Scientist: The starting design is a nanobody against small ribosomal subunit protein uS8 from Candidatus Moranbacteria bacterium, with each chain numbered sequentially.

Target: MIFDQVADMLSQIRNAQMARSREVVLPASKLKMAVAKVLLESGYLEKVALLKNQEKTSLKITIKYLADGRPKIKGIKKISHPGQRIYVGKDKIAQVKNGFGISIISTSKGVMTGKAAKEAGVGGELICQVW

Binder: EVQLVESGGGLVQPGGSLRLSCAASGFTFRYFFMSWVRQAPGKGLEWVSYIFSDGLFINYADSVKGRFTISRDNSKNTLYLQMNSLRAEDTASYYCARDTYYGDDYDVWGQGTLVTVSS

Computed backbone of the complex, before any changes:
């Protein structure tokens, strides 16, 4: 089984939401940090931060809950995997849940939303969809 | 063309301060981790600091914590390193580098700026 660090992070977020936890702490990596930043800027997370404990750096993610207690993230779908990478062109970036969600794409110009990738005129590896 | 150009190096006394700048061009600056890496004479490369986004994520090598401050201005595509309380062991060529998200590889480097800390 090939380890997928982004899929692991997304699973931990989903599990934390089901357990109604406030936060998730996991080993930091630059790819995880870039994906978490997109989720934060898109309004799906309350806060992200680095935790430095001696020589180890962890990523702390604060889960966002709505006023009625429901999690802001309603669904997550991991698209690309180490065993099967999924690439999309700029013109093939589909809307998520009729425009109420986002896709996250790794492009030559950085990790960004599908909307930002389309506006930048680039395609890339479709990492996940979130709604 | 992707390019990084450092400036601000020079000769400074121990205890002094210096501010390095790195002008970036040819890519969407705000989407990338940016790092400072230094090389003392006759030694290997030593990572100094990285910064991501508008400062959402910042980290420092233990050797410079509390003395150096990394910052960036995404509207000007410029990376900065404020160096305070300089010591002789900070003498090095300082490089601005762009990160690839995967491991510790840097895919774009500036030509470096020399900082000399000497009595």
């Amino acid at each position: 089984m090939i380890f997928d660090q982004v899929a692991d992070m997304l699973s931990q977020i989903r599990n934390a939401q089901m357990a109604r936890s406030r936060e998730v702490v996991l080993p930091a990596s630059k790819l995880k940090m870039a994906v978490a930043k997109v989720l934060l800027e898109s309004g799906y997370l309350e806060k992200v931060a680095l935790l430095k404990n001696q020589e180890k750096t962890s990523l702390k993610i604060t889960i966002k809950y709505l006023a009625d207690g429901r999690p802001k993230i309603k669904g997550i779908k991991k698209i690309s995997h180490p065993g099967q990478r999924i690439y999309v062109g700029k013109d093939k970036i589909a809307q998520v849940k009729n425009g109420f969600g986002i896709s996250i794409i790794s492009t030559s110009k950085g990790v960004m939303t599908g909307k930002a990738a389309k506006e930048a005129g680039v395609g890339g590896e479709l990492i996940c969809q979130v709604w | 063309e992707v390019q990084l150009v450092e400036s601000g190096g020079g000769l400074v006394q121990p205890g002094g301060s210096l501010r390095l700048s790195c002008a970036a061009s040819g890519f969407t600056f705000r989407y990338f981790f940016m790092s400072w890496v230094r090389q003392a004479p006759g030694k290997g490369l030593e990572w100094v600091s990285y910064i991501f986004s508008d400062g959402l994520f910042i980290n420092y090598a233990d050797s410079v914590k509390g003395r150096f401050t990394i910052s960036r201005d995404n509207s000007k595509n410029t990376l900065y390193l404020q160096m305070n309380s300089l010591r002789a062991e900070d003498t090095a060529s300082y490089y601005c580098a762009r990160d690839t998200y995967y491991g510790d590889d840097y895919d774009v480097w500036g030509q470096g700026t020399l900082v000399t800390v000497s009595s």

How does it sit?

Colleague: Every structure and change in binding here is computed, not measured. Binder Phe33 and Tyr50 rest on target Lys30 and Met33, and binder Asp99 forms a salt bridge with that lysine. In CDR2, Phe52, Ser53 and Leu56 gather around the target's helical Lys37, while Phe57 reaches the neighbouring strands. CDR1 and CDR3 meet the target's Lys109 to Met112 stretch.

Scientist: Is it true that the first step, Y31F, S53D and Y102P, weakens predicted binding?

Colleague: Yes, greatly, and no reliable pose emerges. Binder Tyr31, Ser53 and Tyr102 normally touch target Met112, Lys37 and Leu31, respectively. The swaps remove a hydroxyl, add a charge and constrain the CDR3 backbone, and any of these could matter.

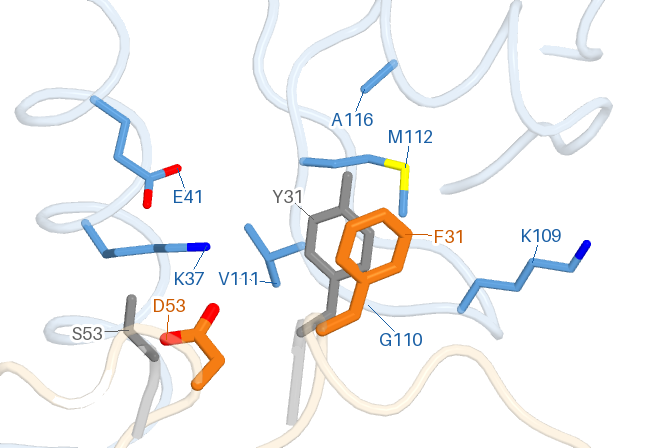
Y31F and S53D overlaid on the earlier pose near target Lys37 and Met112, with old side chains gray, new ones orange and target residues blue. Only one of the repeated predictions is pictured each time, with dashes for its possible hydrogen bonds; the text counts only contacts that most of the models share.

Scientist: Gain, loss or no change from F52M, D99N and Y101H?

Colleague: A large predicted loss, with the placement uncertain. Neutral asparagine cannot keep the salt bridge to target Lys30. The binder also gives up the Phe52 ring on target Ala34 and Lys37, and the Tyr101 ring on target Ala34, Gly110 and Val111.

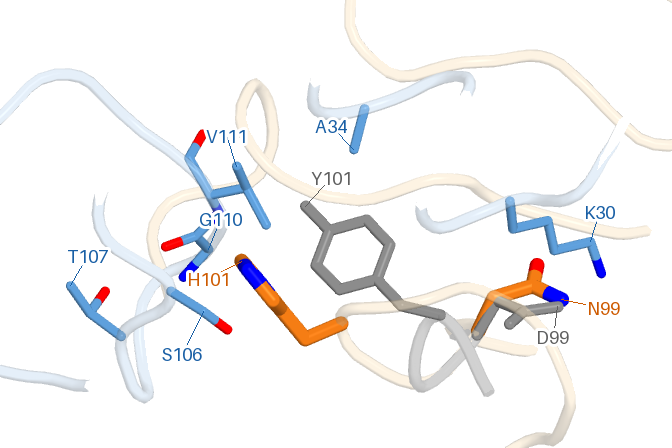
Y101H and D99N overlaid on the earlier pose near target Lys30, Ala34 and Val111.

Scientist: What do Y31G, F33M and Y50F do to affinity?

Colleague: They reduce predicted affinity sharply and leave no dependable pose. Glycine removes the CDR1 side chain lying on target Met112, while the other swaps alter both rings covering target Lys30 and Met33. Lost packing is a plausible cause.

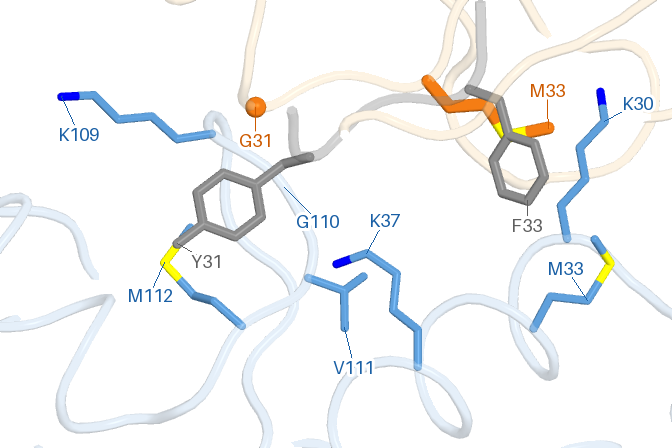
Y31G and F33M near target Lys30, Met33 and Met112.

Scientist: Would I be right that F52N, L56F and D99K bind more poorly than the running best?

Colleague: Yes, far more poorly in the prediction, which finds no convincing fit. Binder Lys99 would bring a positive charge toward target Lys30, Asn52 replaces a ring with a small amide, and Phe56 adds bulk where leucine meets target Lys37, Leu40 and Val48.

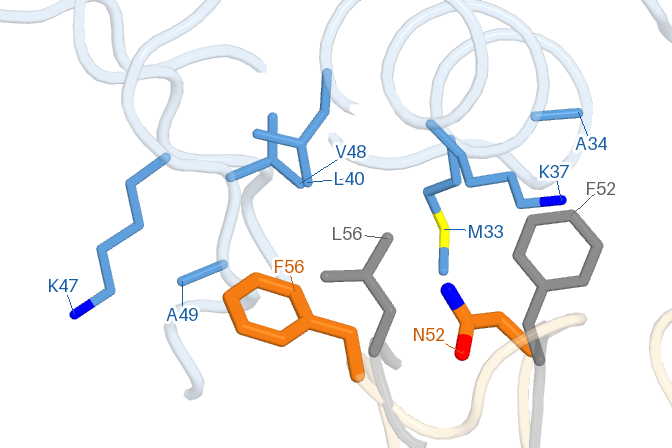
L56F and F52N overlaid on the earlier pose near target Ala34, Lys37 and Leu40.

Scientist: Do S53K and Y101W bring a gain, a loss or neither?

Colleague: A large computed loss, without a trustworthy pose. Binder Lys53 might repel target Lys37, or tryptophan might be too big for the tyrosine's place against target Ala34 and Val111.

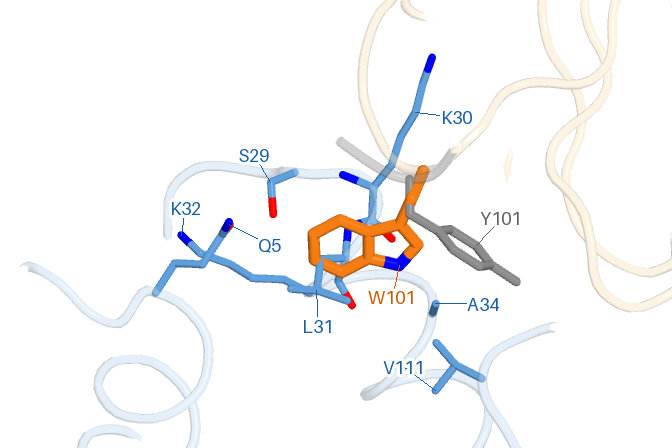
Y101W overlaid on the earlier pose near target Leu31, Ala34 and Val111.

Scientist: How does affinity respond to T28L, Y31F and S53D?

Colleague: It is predicted to fall steeply, and the binder's position is unresolved. Binder Thr28 has no stable contact to lose. The other two swaps, facing target Met112 and Lys37, repeat the first step, so that loss may not have needed the proline.

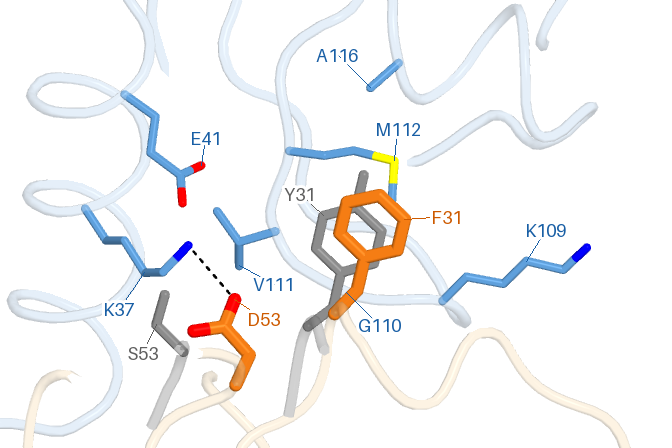
Y31F and S53D near target Lys37, Glu41 and Met112.

Scientist: Is S53D alone worse than the running best?

Colleague: Yes, much worse as modelled, again with no reliable pose. Aspartate might seem suited to target Lys37, but target Glu41 is nearby and binder Asp54 is next door. I infer that these surroundings accommodate another acid poorly.

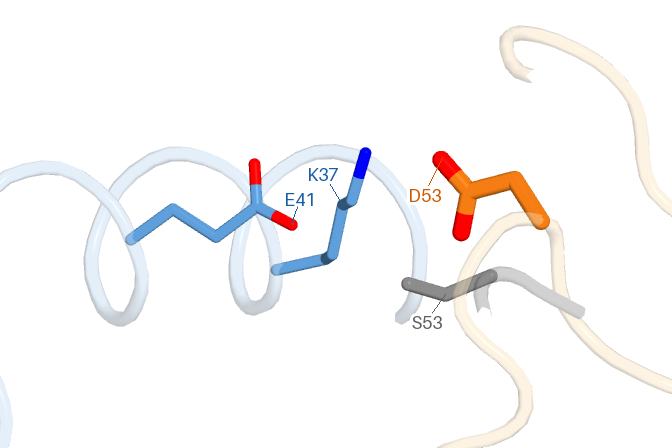
S53D overlaid on the earlier pose near target Lys37 and Glu41.

Scientist: Gain, loss or no change from N59L and Y106R?

Colleague: A predicted gain, and both carry forward. In CDR2, position 59 trades a hydrogen bond to target Thr57 for packing on target Lys52, whose long carbon stem can suit leucine. Binder Tyr101 gains packing and a backbone hydrogen bond with target Leu31, and binder Tyr31 now reaches target Gly110. Binder Arg106 replaces a residue with no lasting contact and sits near the like charge of target Lys30, which explains no benefit. Neither swap can take sole credit.

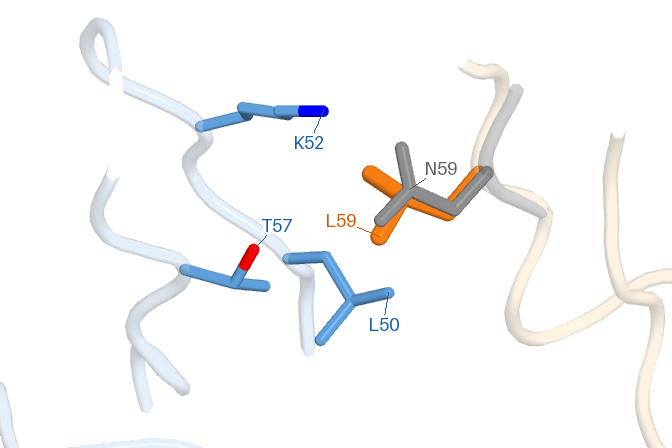
N59L near target Leu50, Lys52 and Thr57.

Scientist: What happens to affinity with Y31W, F32L and F57T?

Colleague: The prediction drops heavily and gives no credible pose. Binder Phe57 spans target Met33, Val48, Ala49, Leu50 and Leu59, a hydrophobic patch that threonine probably cannot cover. The CDR1 swaps also reshape the side chains on target Lys109, Gly110 and Met112.

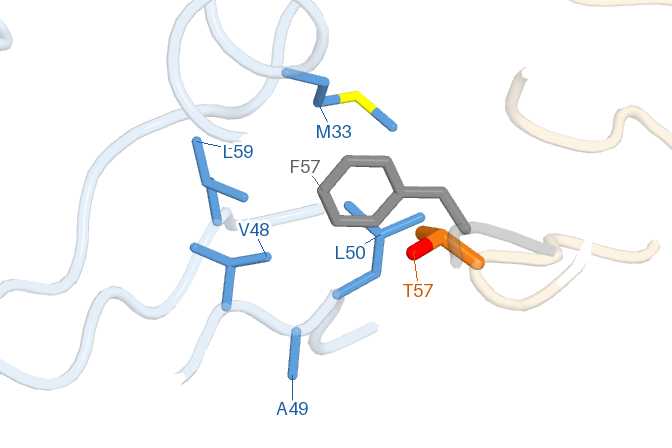
F57T overlaid on the earlier pose near target Met33, Val48 and Leu50.

Scientist: Is it fair to expect weaker binding from F57L and G103S?

Colleague: Yes, predicted binding is far weaker and the fit uncertain. Leucine stays hydrophobic but lacks the ring's broad face for that patch. Binder Gly103 only grazes target Lys30, though serine could restrict how CDR3 bends.

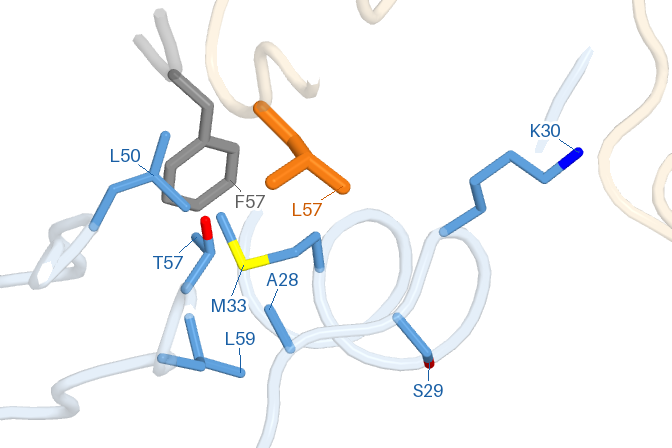
F57L near target Met33, Leu50 and Leu59.

Scientist: Which way do Y31W, F57V and Y101I go?

Colleague: Toward a large predicted loss, with no settled pose. Position 57 shrinks again and position 31 grows. Binder Tyr101 lies against target Lys30, Leu31, Ala34 and Val111 and hydrogen-bonds to the backbone of Val111. Isoleucine offers neither its ring nor its hydroxyl.

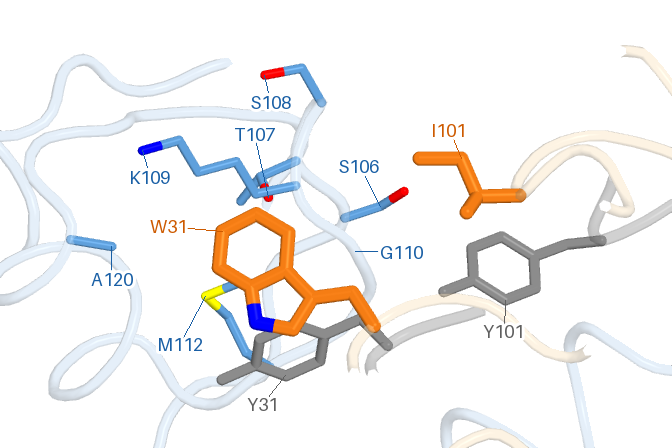
Y101I and Y31W overlaid on the earlier pose near target Lys109, Gly110 and Met112.

Scientist: What is the effect of S53A and G103D on affinity?

Colleague: A large computed reduction, and the placement is doubtful. Alanine removes a hydroxyl beside target Lys37. Aspartate could in principle attract target Lys30, but this second loss involving binder Gly103 hints that the loop needs glycine's freedom. Neither step isolates it.

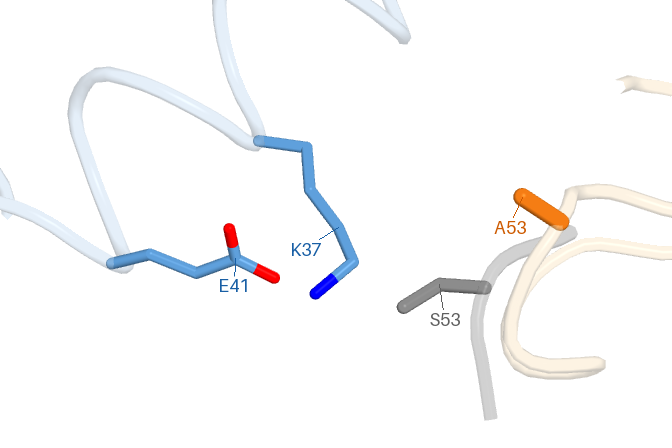
S53A near target Lys37 and Glu41.

Scientist: Does F29L bind more poorly than the running best?

Colleague: No, it is predicted to bind more strongly, and it is kept. Neither side chain at this CDR1 position holds a contact with the target. However, neighbouring binder Arg30 gains a salt bridge to target Glu41, while also approaching the positive target Lys37. The smaller leucine may let the loop settle differently.

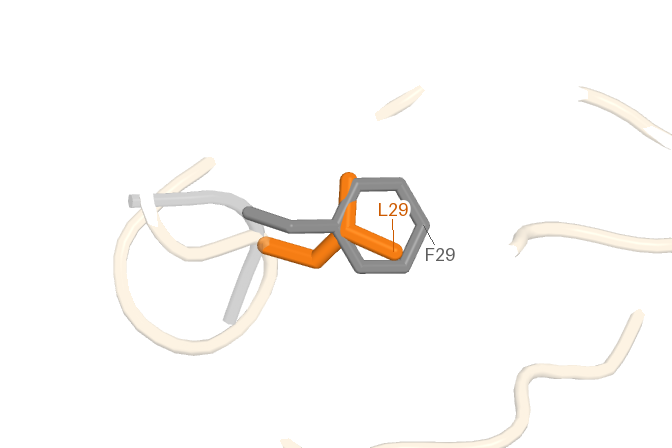
F29L, with no target residue close enough to be drawn.

Scientist: Gain, loss or no change from D99E?

Colleague: A large predicted loss. Glutamate keeps both the packing and the salt bridge with target Lys30. Yet binder Tyr50 loses target Lys30 and Met33, and binder Tyr31 loses target Gly110. The extra methylene seems to preserve the charge pair at the expense of the surrounding fit.

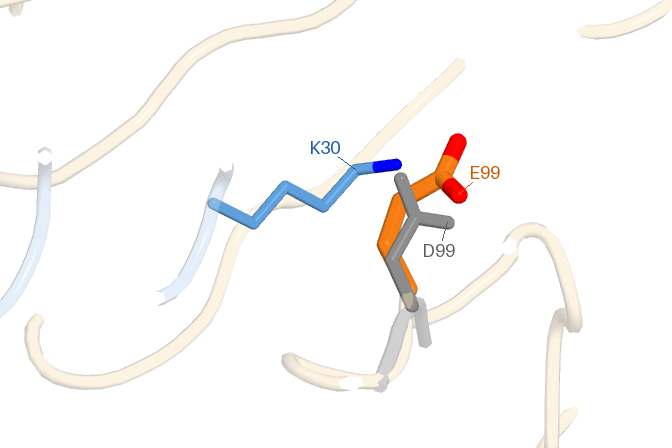
D99E beside target Lys30.

Scientist: What do Y31F and L59N do to affinity?

Colleague: They lower it greatly in the prediction. Binder Tyr31 rests on target Lys109, Gly110 and Met112, whereas phenylalanine only brushes the first two. Restored binder Asn59 merely skims target Lys52 and Thr57, and the bridge from binder Arg30 to target Glu41 disappears. Both ends of the interface appear to loosen.

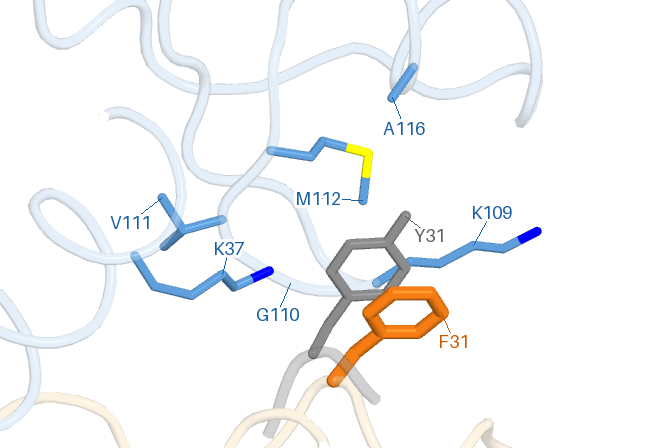
Y31F near target Lys109, Gly110 and Met112.

Scientist: Is it true that T100N and Y102A weaken binding?

Colleague: Yes, the modelled loss is large, with no dependable pose. Binder Thr100 hardly reaches target Lys30, but binder Tyr102 lies on target Leu31. Alanine would probably uncover that leucine, although either swap could disturb CDR3.

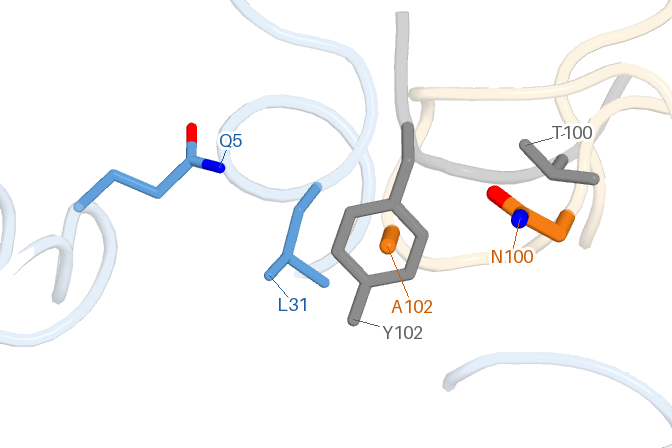
Y102A and T100N near target Gln5 and Leu31.

Scientist: And T28D, S53D and D54G: gain, loss or no change?

Colleague: A predicted gain, and all three are kept. Binder Ser53 by now only grazes target Lys37 and Glu41, whereas Asp53 packs on the lysine, despite the glutamate's like charge nearby. Binder positions 28 and 54 make no stable contact before or after. Since S53D alone loses on the starting design, context evidently matters. Removing Asp54 may relieve repulsion or free the CDR2 turn, but T28D and the swaps already kept could also contribute.

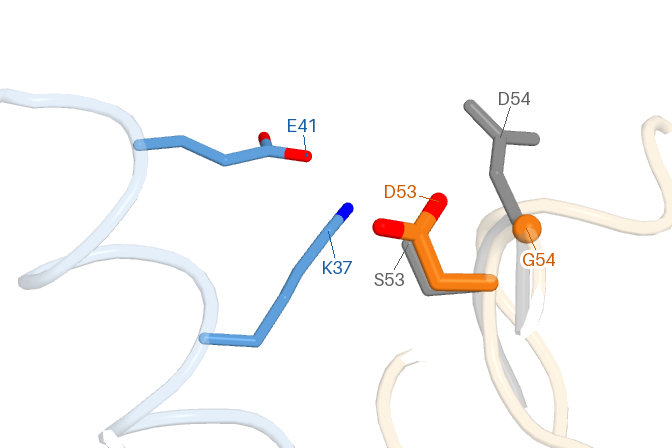
S53D and D54G near target Lys37 and Glu41.

Scientist: Which design is best overall?

Colleague: That one, carrying T28D, F29L, S53D, D54G, N59L and Y106R. It is predicted to bind far better than the start, with a confidently modelled interface.

Final binder: EVQLVESGGGLVQPGGSLRLSCAASGFDLRYFFMSWVRQAPGKGLEWVSYIFDGGLFILYADSVKGRFTISRDNSKNTLYLQMNSLRAEDTASYYCARDTYYGDDRDVWGQGTLVTVSS

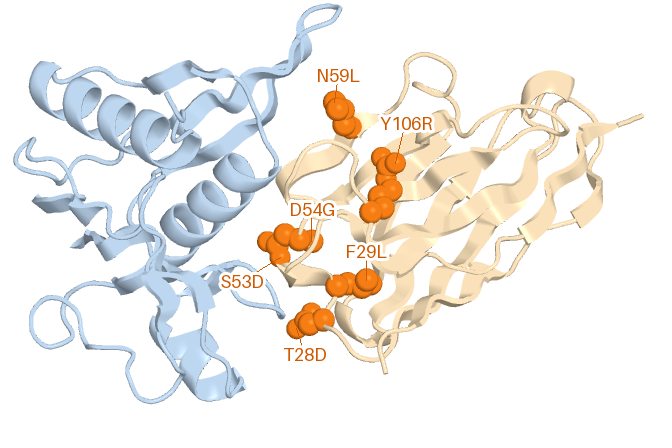
The final complex, with the target pale blue, the binder pale orange and side chains that differ from the start as orange spheres.

Scientist: So what does this target want from a binder?

Colleague: The predictions favor aromatic packing around a well-placed charge. Target Lys30 and Met33 take binder Phe33 and Tyr50, with the short Asp99 supplying the salt bridge. The hydrophobic strand patch takes binder Phe57 and Leu56, and the helix takes Phe52. Binder Tyr101 and Tyr102 cover target Leu31, while Tyr31 and Phe32 lie along target Lys109 to Met112. Target Lys52 accepts binder Leu59 and, in the final model, a salt bridge from framework Asp62.

Away from direct contact, leucine is favored at binder position 29. Asp53 is favored only in the design that also has Gly54 and Asp28. Avoid lengthening Asp99 and, more tentatively because those swaps come in groups, removing its charge, replacing the contact rings or giving Gly103 a side chain.